The target is a DUF806 family protein from Lactobacillaceae.

Target sequence: MENIKAVKEVLDNMDVLKQIEKRIFLYSIPDEVKPDSNITDILLEESESQPANYGDSEFKDYSESIDVSIFYAIKLPMKMTKLEILLQQCLMVNGFYIQKSNAHYFDPDTKQAIKTLTITRTQDLEQLL

Starting binder sequence: DKEYEERLRKFEKIFKDFLKNGEIESEEDAELFVDIFSELFYPKAKKEFPELLAKFNKLMAEIAKDDDDDGYIDLFFKYLKENIEEIKKAFGIQ

A model of the two together, with the target as the first chain:
């Protein structure tokens, strides 16, 4: 199973995310999808920085790193940090480690807080251990 | 990347101050600490500290059930204080 689809399956089964209204998108959010103040949008993308991390990769038939972008509902029923530590723990238990967790960003157009993080699946990557 | 490295340096300072004084000065610092701690702790604990990790997963389950929006911070710091010596070992701190 591709990493991006494996991550989506983990998110689909995550109890904390079942407590909020959300939409999960792979690769892109379609232009016809409009922000909704009550719905949290989660975008999963293959990470563009993975080849640079290896420095000499010749073959990219498989991406190990996934960029996760969370566009928070304005009316989120819990603190963002609370949701994020639960999300991180669930990903880690399912074999996905956090490579990078960025500070929250505020989108002035949509009024949404945005969290981005990069995760990777455990394998023979020395940088993870 | 420079922004992530700055967050790590701030985390390290907050951790050091917590170990010295037993407290964190602001809610903003507490939230940053909890975020970065959770990220770094799992890889360190998974291989060598299975009982510490089991208690951490129990903490997460308790946090998930708690209706208090800010109560998770108190629960998190209770866990830190109760397990501080093993946590120091996991992070390579005397």

All structures and binding outcomes here are computed, not measured.

## Variant 1

In the binder, Arg7 grazes the target's Ser101, and Tyr72 rests against its Thr81, Lys82 and Ile85. How does R7E+Y72A compare with the running best in affinity?

Prediction: It falls far short, with no reliable binding pose. Losing the aromatic ring probably leaves a gap, though the charge reversal could also matter.

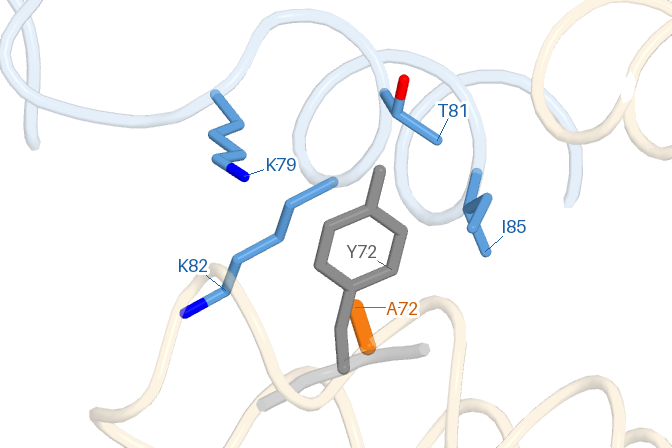
Y72A near target Thr81, Lys82 and Ile85, with the old side chain gray, the new one orange and target residues blue. Only one of the repeated predictions is pictured each time, with dashes for its possible hydrogen bonds; the text follows the consensus of the predictions, so the two can differ.

## Variant 2

The binder's Arg7 skims target Ser101, while Tyr42 lies against target Gln89 and Met92. Is R7W+Y42W favourable for binding?

Prediction: No, strongly unfavourable. No dependable complex emerges. Either tryptophan may be too bulky for its site.

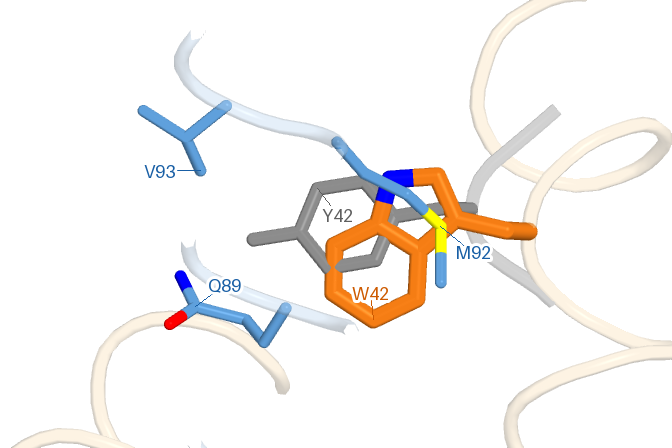
Y42W beside target Gln89, Met92 and Val93.

## Variant 3

Binder Glu31 touches the target's Thr81, as does Tyr72, which also meets Lys82 and Ile85. Does E31Q+Y72L reduce affinity?

Prediction: Yes, affinity seems to drop sharply, and the binder's placement becomes uncertain. Leucine may not replace the broad ring, or Glu31's charge may be missed.

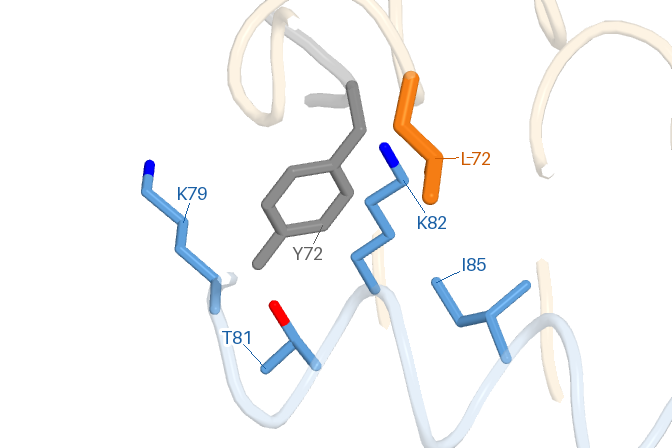
Y72L with target Lys79, Thr81, Lys82 and Ile85.

## Variant 4

The binder's Ile63 contacts target Lys82 and Leu86. Its Asp69 lies against target Met78 and Lys79, hydrogen-bonding to the latter's backbone. With I63L+D69S, does the binder become less sticky?

Prediction: Yes, far less sticky, with no convincing pose. Serine gives up reach and negative charge beside the target's lysines, and leucine's different branching may also fit poorly.

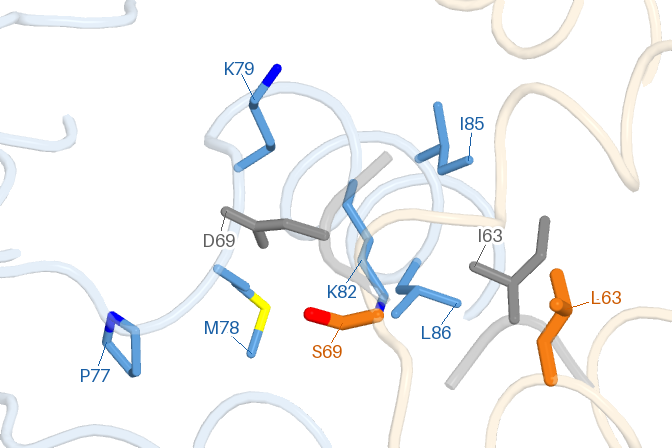
I63L+D69S, overlaid on the earlier design's pose, near target Met78, Lys79, Lys82 and Leu86.

## Variant 5

Binder Ser38 only brushes the target's Ile85, Gln88 and Met92, and Ala64 touches its Leu86. What is expected of S38W+A64Y relative to the running best?

Prediction: Binding is likely much impaired. The model cannot place the binder reliably, perhaps because one or both large rings overfill the space.

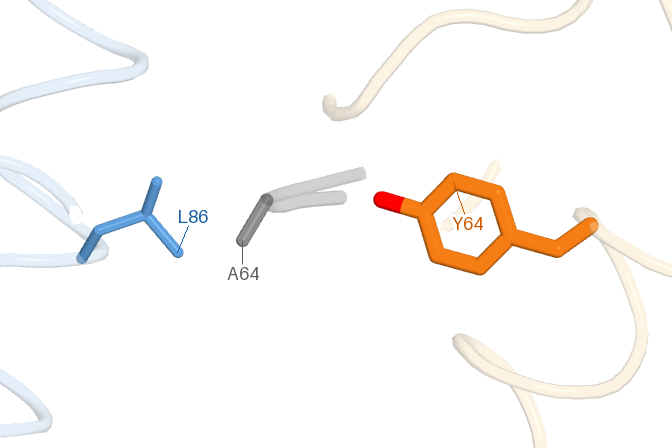
A64Y, overlaid on the earlier design's pose, beside target Leu86.

## Variant 6

The binder's Tyr72 covers target Thr81, Lys82 and Ile85, while Phe76 has no consistent target contact. With Y72N+F76W, is binding tightened or loosened?

Prediction: Greatly loosened, by the look of it, with no trustworthy pose. Small, polar asparagine probably cannot cover that patch, though Trp76 might also disturb the binder's fold.

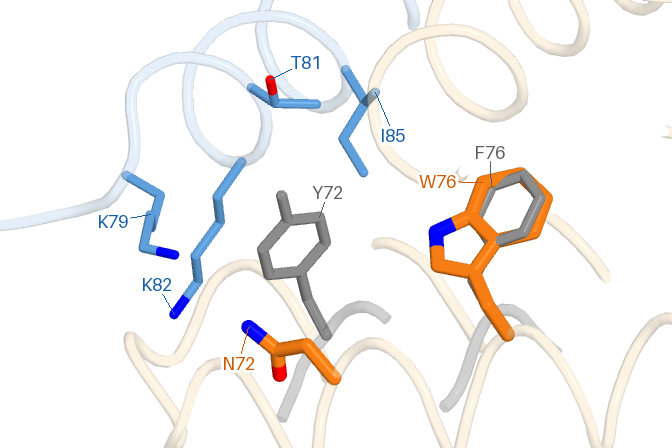
Y72N+F76W, overlaid on the earlier design's pose, near target Thr81, Lys82 and Ile85.

## Variant 7

Binder Tyr42 meets the target's Gln89 and Met92, and Met60 spans its Ile85, Leu86 and Gln89. How does the affinity of Y42L+M60N compare with the running best?

Prediction: It falls well below, and no settled pose is found. Asparagine seems ill suited to this largely hydrophobic patch, but losing Tyr42's ring may contribute.

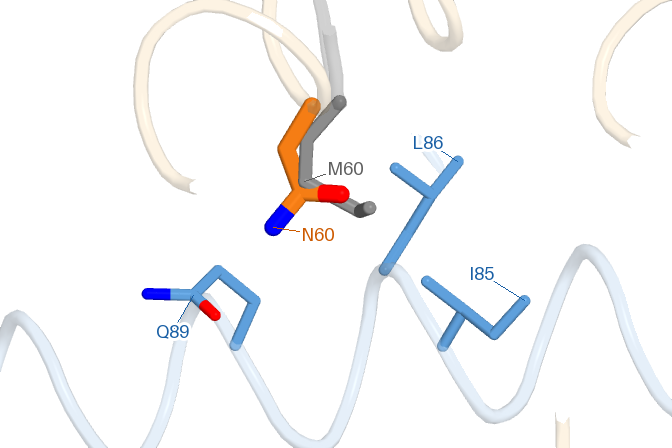
M60N facing target Ile85, Leu86 and Gln89.

## Variant 8

The binder's Ala64, in its third helix, touches target Leu86. Is A64L a favourable change?

Prediction: Yes, favourable, and it becomes the running best. Leu64 keeps that contact and reaches target Val16, probably filling hydrophobic space that alanine leaves empty. Elsewhere, binder Arg7 gains contact with target Asn102, and binder Glu39 meets target Lys100 and hydrogen-bonds to the Ser101 backbone.

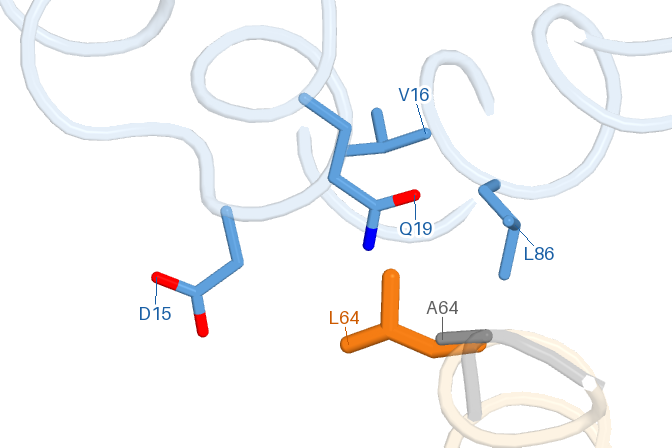
A64L among target Asp15, Val16, Gln19 and Leu86.

## Variant 9

Binder Asn57 hydrogen-bonds to the target's Gln89, and Ile63 sits against its Lys82 and Leu86. Does N57E+I63E reduce affinity?

Prediction: Yes, affinity seems to fall steeply, leaving no credible pose. Burying a charge against target Leu86 could be costly, as could disturbing the hydrogen bond.

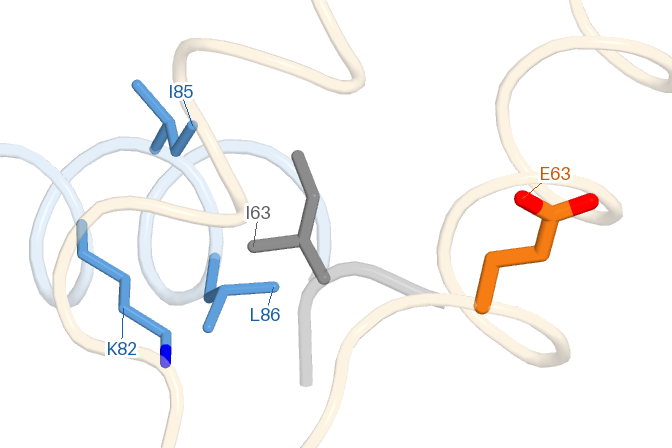
I63E, overlaid on the earlier design's pose, near target Lys82, Ile85 and Leu86.

## Variant 10

The binder's Ser38 grazes target Ile85, Gln88 and Met92. Its Glu39 touches target Ile98 and Lys100 and hydrogen-bonds to the Ser101 backbone. Does S38I+E39R make the binder less sticky?

Prediction: No, it becomes stickier, and both changes join the running best. Ile38 nestles against target Ile85, Gln89 and Met92, while Arg39 keeps only the Ile98 contact. Binder Glu31 gains a salt bridge to target Lys79, and Tyr72 a hydrogen bond to target Thr81, although binder Tyr4 and Arg7 lose contacts. Fuller hydrophobic packing is a plausible reason, but neither change is tested alone.

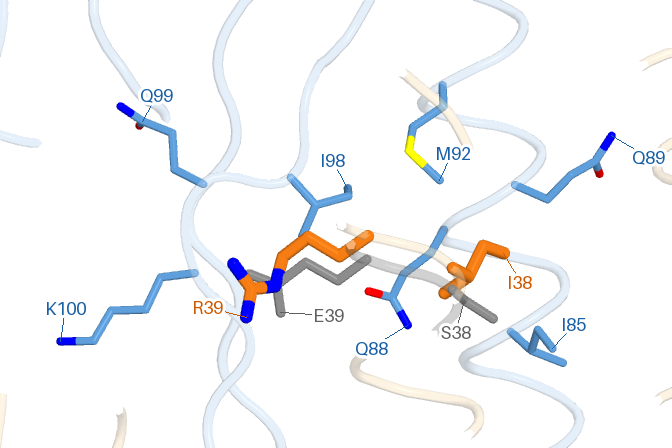
S38I+E39R with target Ile85, Gln89, Met92, Ile98 and Lys100.

## Variant 11

Binder Tyr72 hydrogen-bonds to the target's Thr81 and lies against Thr81, Lys82 and Ile85. Binder Phe76 now also touches that Ile85. What outcome is expected for Y72W+F76N?

Prediction: Binding is likely severely impaired, with no reliable arrangement of the pair. Tryptophan lacks tyrosine's hydroxyl and has a different shape, while asparagine removes hydrophobic cover. Either could be responsible.

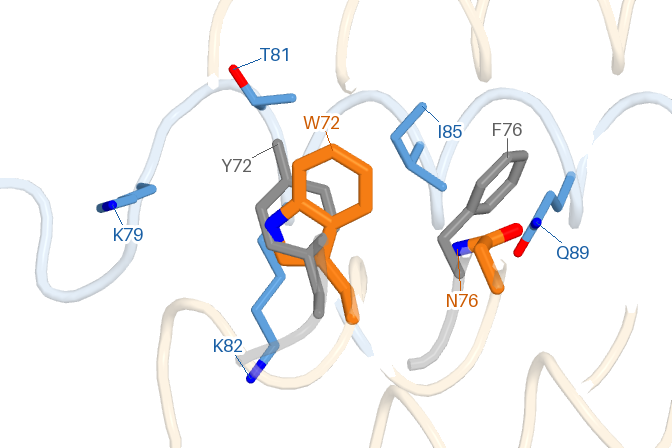
Y72W+F76N near target Thr81, Lys82, Ile85 and Gln89.

## Variant 12

The binder's Met60 rests on target Ile85, Leu86 and Gln89. Does M60F tighten or loosen binding?

Prediction: It appears to loosen it. Phe60 touches the same residues, but contacts vanish between binder Arg7 and target Ala103 and between binder Ile38 and target Gln89. So does binder Asp35's salt bridge to target Lys115. A rigid ring may shift the binder where flexible methionine adapts.

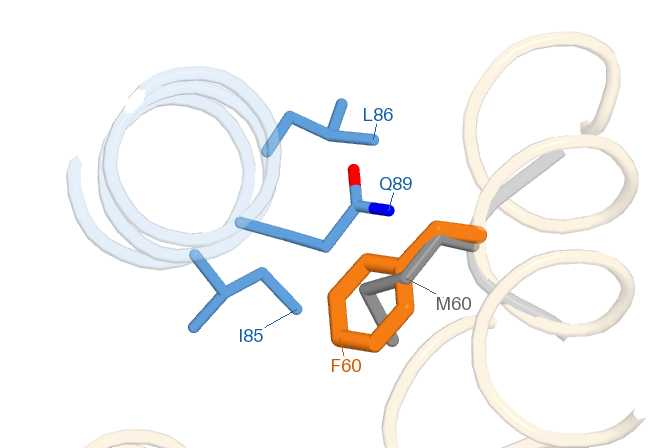
M60F against target Ile85, Leu86 and Gln89.

## Variant 13

Neither Leu40, in the binder's second helix, nor Ala90, in its fourth, consistently touches the target. How does L40Y+A90L compare with the running best in affinity?

Prediction: It outperforms the running best and replaces it. Neither new residue holds a target contact, yet binder Tyr4 regains target Lys100 and Ser101, and binder Arg39 hydrogen-bonds to the backbone of target Ile98. Direct contacts do not explain this; the changes may adjust how the binder's helices sit together.

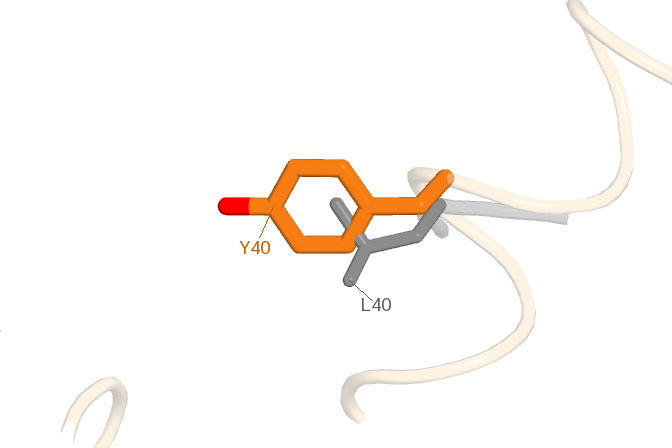
L40Y, with no target residue close enough to be drawn.

## Variant 14

Binder Asp35 sits near the target's like-charged Glu84, hydrogen-bonds to its Gln88 and Ser101, and forms a salt bridge with its Lys115. Is D35L favourable for binding?

Prediction: No, unfavourable. Leu35 touches target Thr81 and Glu84 but cannot make those polar bonds. Binder Glu31 also loses its hydrogen bond to target Thr81, and binder Tyr4 and Ile38 lose contacts. Aspartate's bonds apparently outweigh the nearby repulsion.

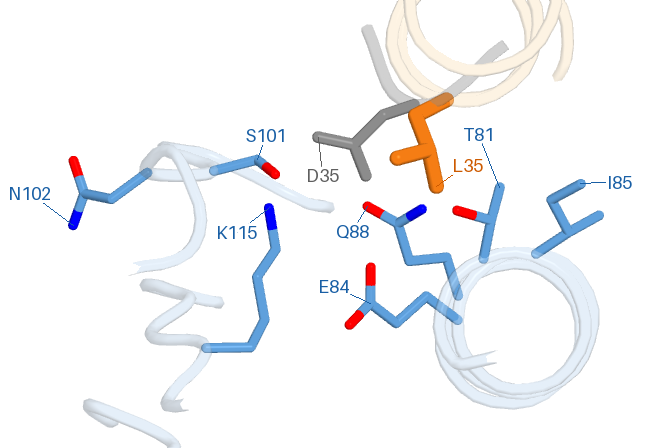
D35L among target Thr81, Glu84, Gln88, Ser101 and Lys115.

## Variant 15

The binder's Glu3 brushes target Ala103. Its Arg39 lies along target Ile98 and Gln99, hydrogen-bonding to the backbone of each. Does E3A+R39W reduce affinity?

Prediction: Yes, affinity seems to decrease. Ala3 has no lasting contact, and Trp39 covers target Ile98, Gln99 and Lys100 without the hydrogen bonds. Binder Tyr4 loses target Ser101, and binder Glu31 its bond to target Thr81. The exposed strand backbone probably suits arginine's hydrogen-bond donors, though E3A may share the blame.

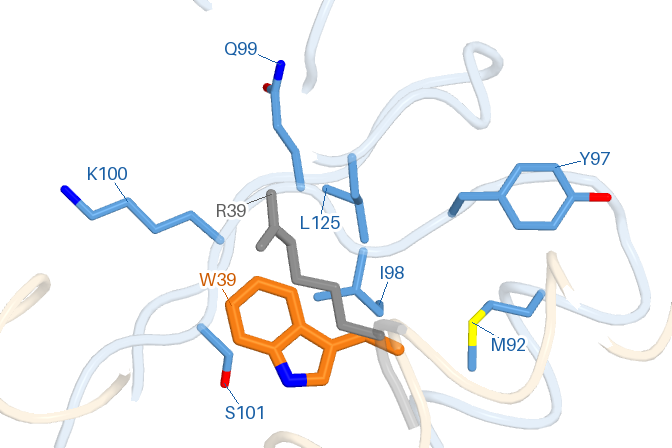
R39W beside target Ile98, Gln99 and Lys100.

## Variant 16

Binder Tyr4, in the first helix, leans on the target's Lys100 and Ser101. With Y4M, does the binder become less sticky?

Prediction: Yes, less sticky. Met4 retains only Lys100, while binder Ile38 loses target Gln88 and binder Arg39 no longer lies against target Gln99. The flat ring probably steadies this edge better than a flexible chain.

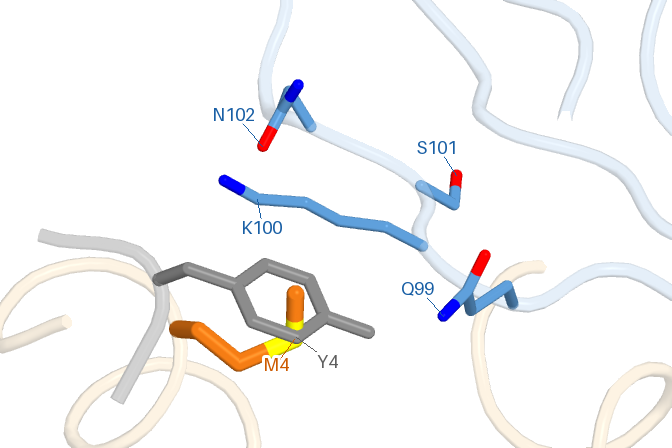
Y4M near target Gln99, Lys100, Ser101 and Asn102.

## What this target wants

The overall best design is variant 13, carrying S38I+E39R+L40Y+A64L+A90L, and it is predicted to bind far better than the starting design.

Final binder sequence: DKEYEERLRKFEKIFKDFLKNGEIESEEDAELFVDIFIRYFYPKAKKEFPELLAKFNKLMAEILKDDDDDGYIDLFFKYLKENIEEIKKLFGIQ

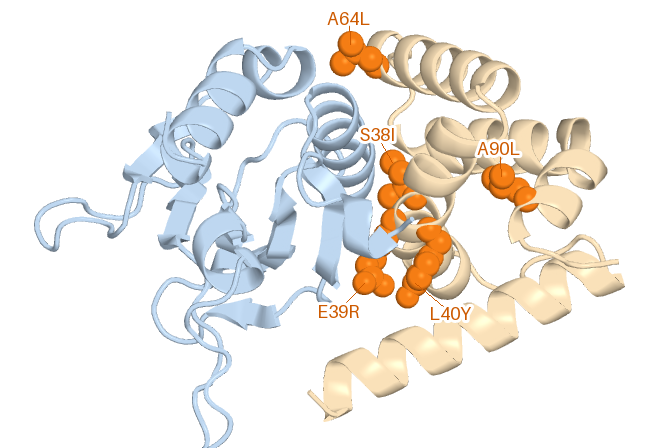
The final complex, with the target pale blue, the binder pale orange and side chains that differ from the start as orange spheres.

The predictions favour close-fitting hydrophobic side chains over the target helix bearing Ile85, Leu86 and Met92. The binder supplies Val34, Ile38, Met60, Ile63 and Leu64, flanked by Tyr42 and Tyr72. Single changes support leucine over alanine at 64 and methionine over phenylalanine at 60. Every variant replacing Tyr42, Ile63 or Tyr72 fares far worse, though always with a second change present.

Around that core, the predictions favour polar partners. Binder Asp35 bonds to target Gln88, Ser101 and Lys115, and binder Asn57 to target Gln89. The binder's acidic Glu27, Glu31, Asp69 and Asp70 pair with target Lys79 or Lys82. Along the target's strand, binder Arg39 supplies backbone hydrogen bonds and Tyr4 an aromatic surface. Binder Tyr40 and Leu90 seem to help indirectly, as a pair.

The predictions argue against trading Asp35's bonds for hydrophobic contact or replacing Tyr4's ring with methionine. Less certainly, they discourage large rings at binder positions 38, 39 and 64, and polar or charged side chains at 60 and 63.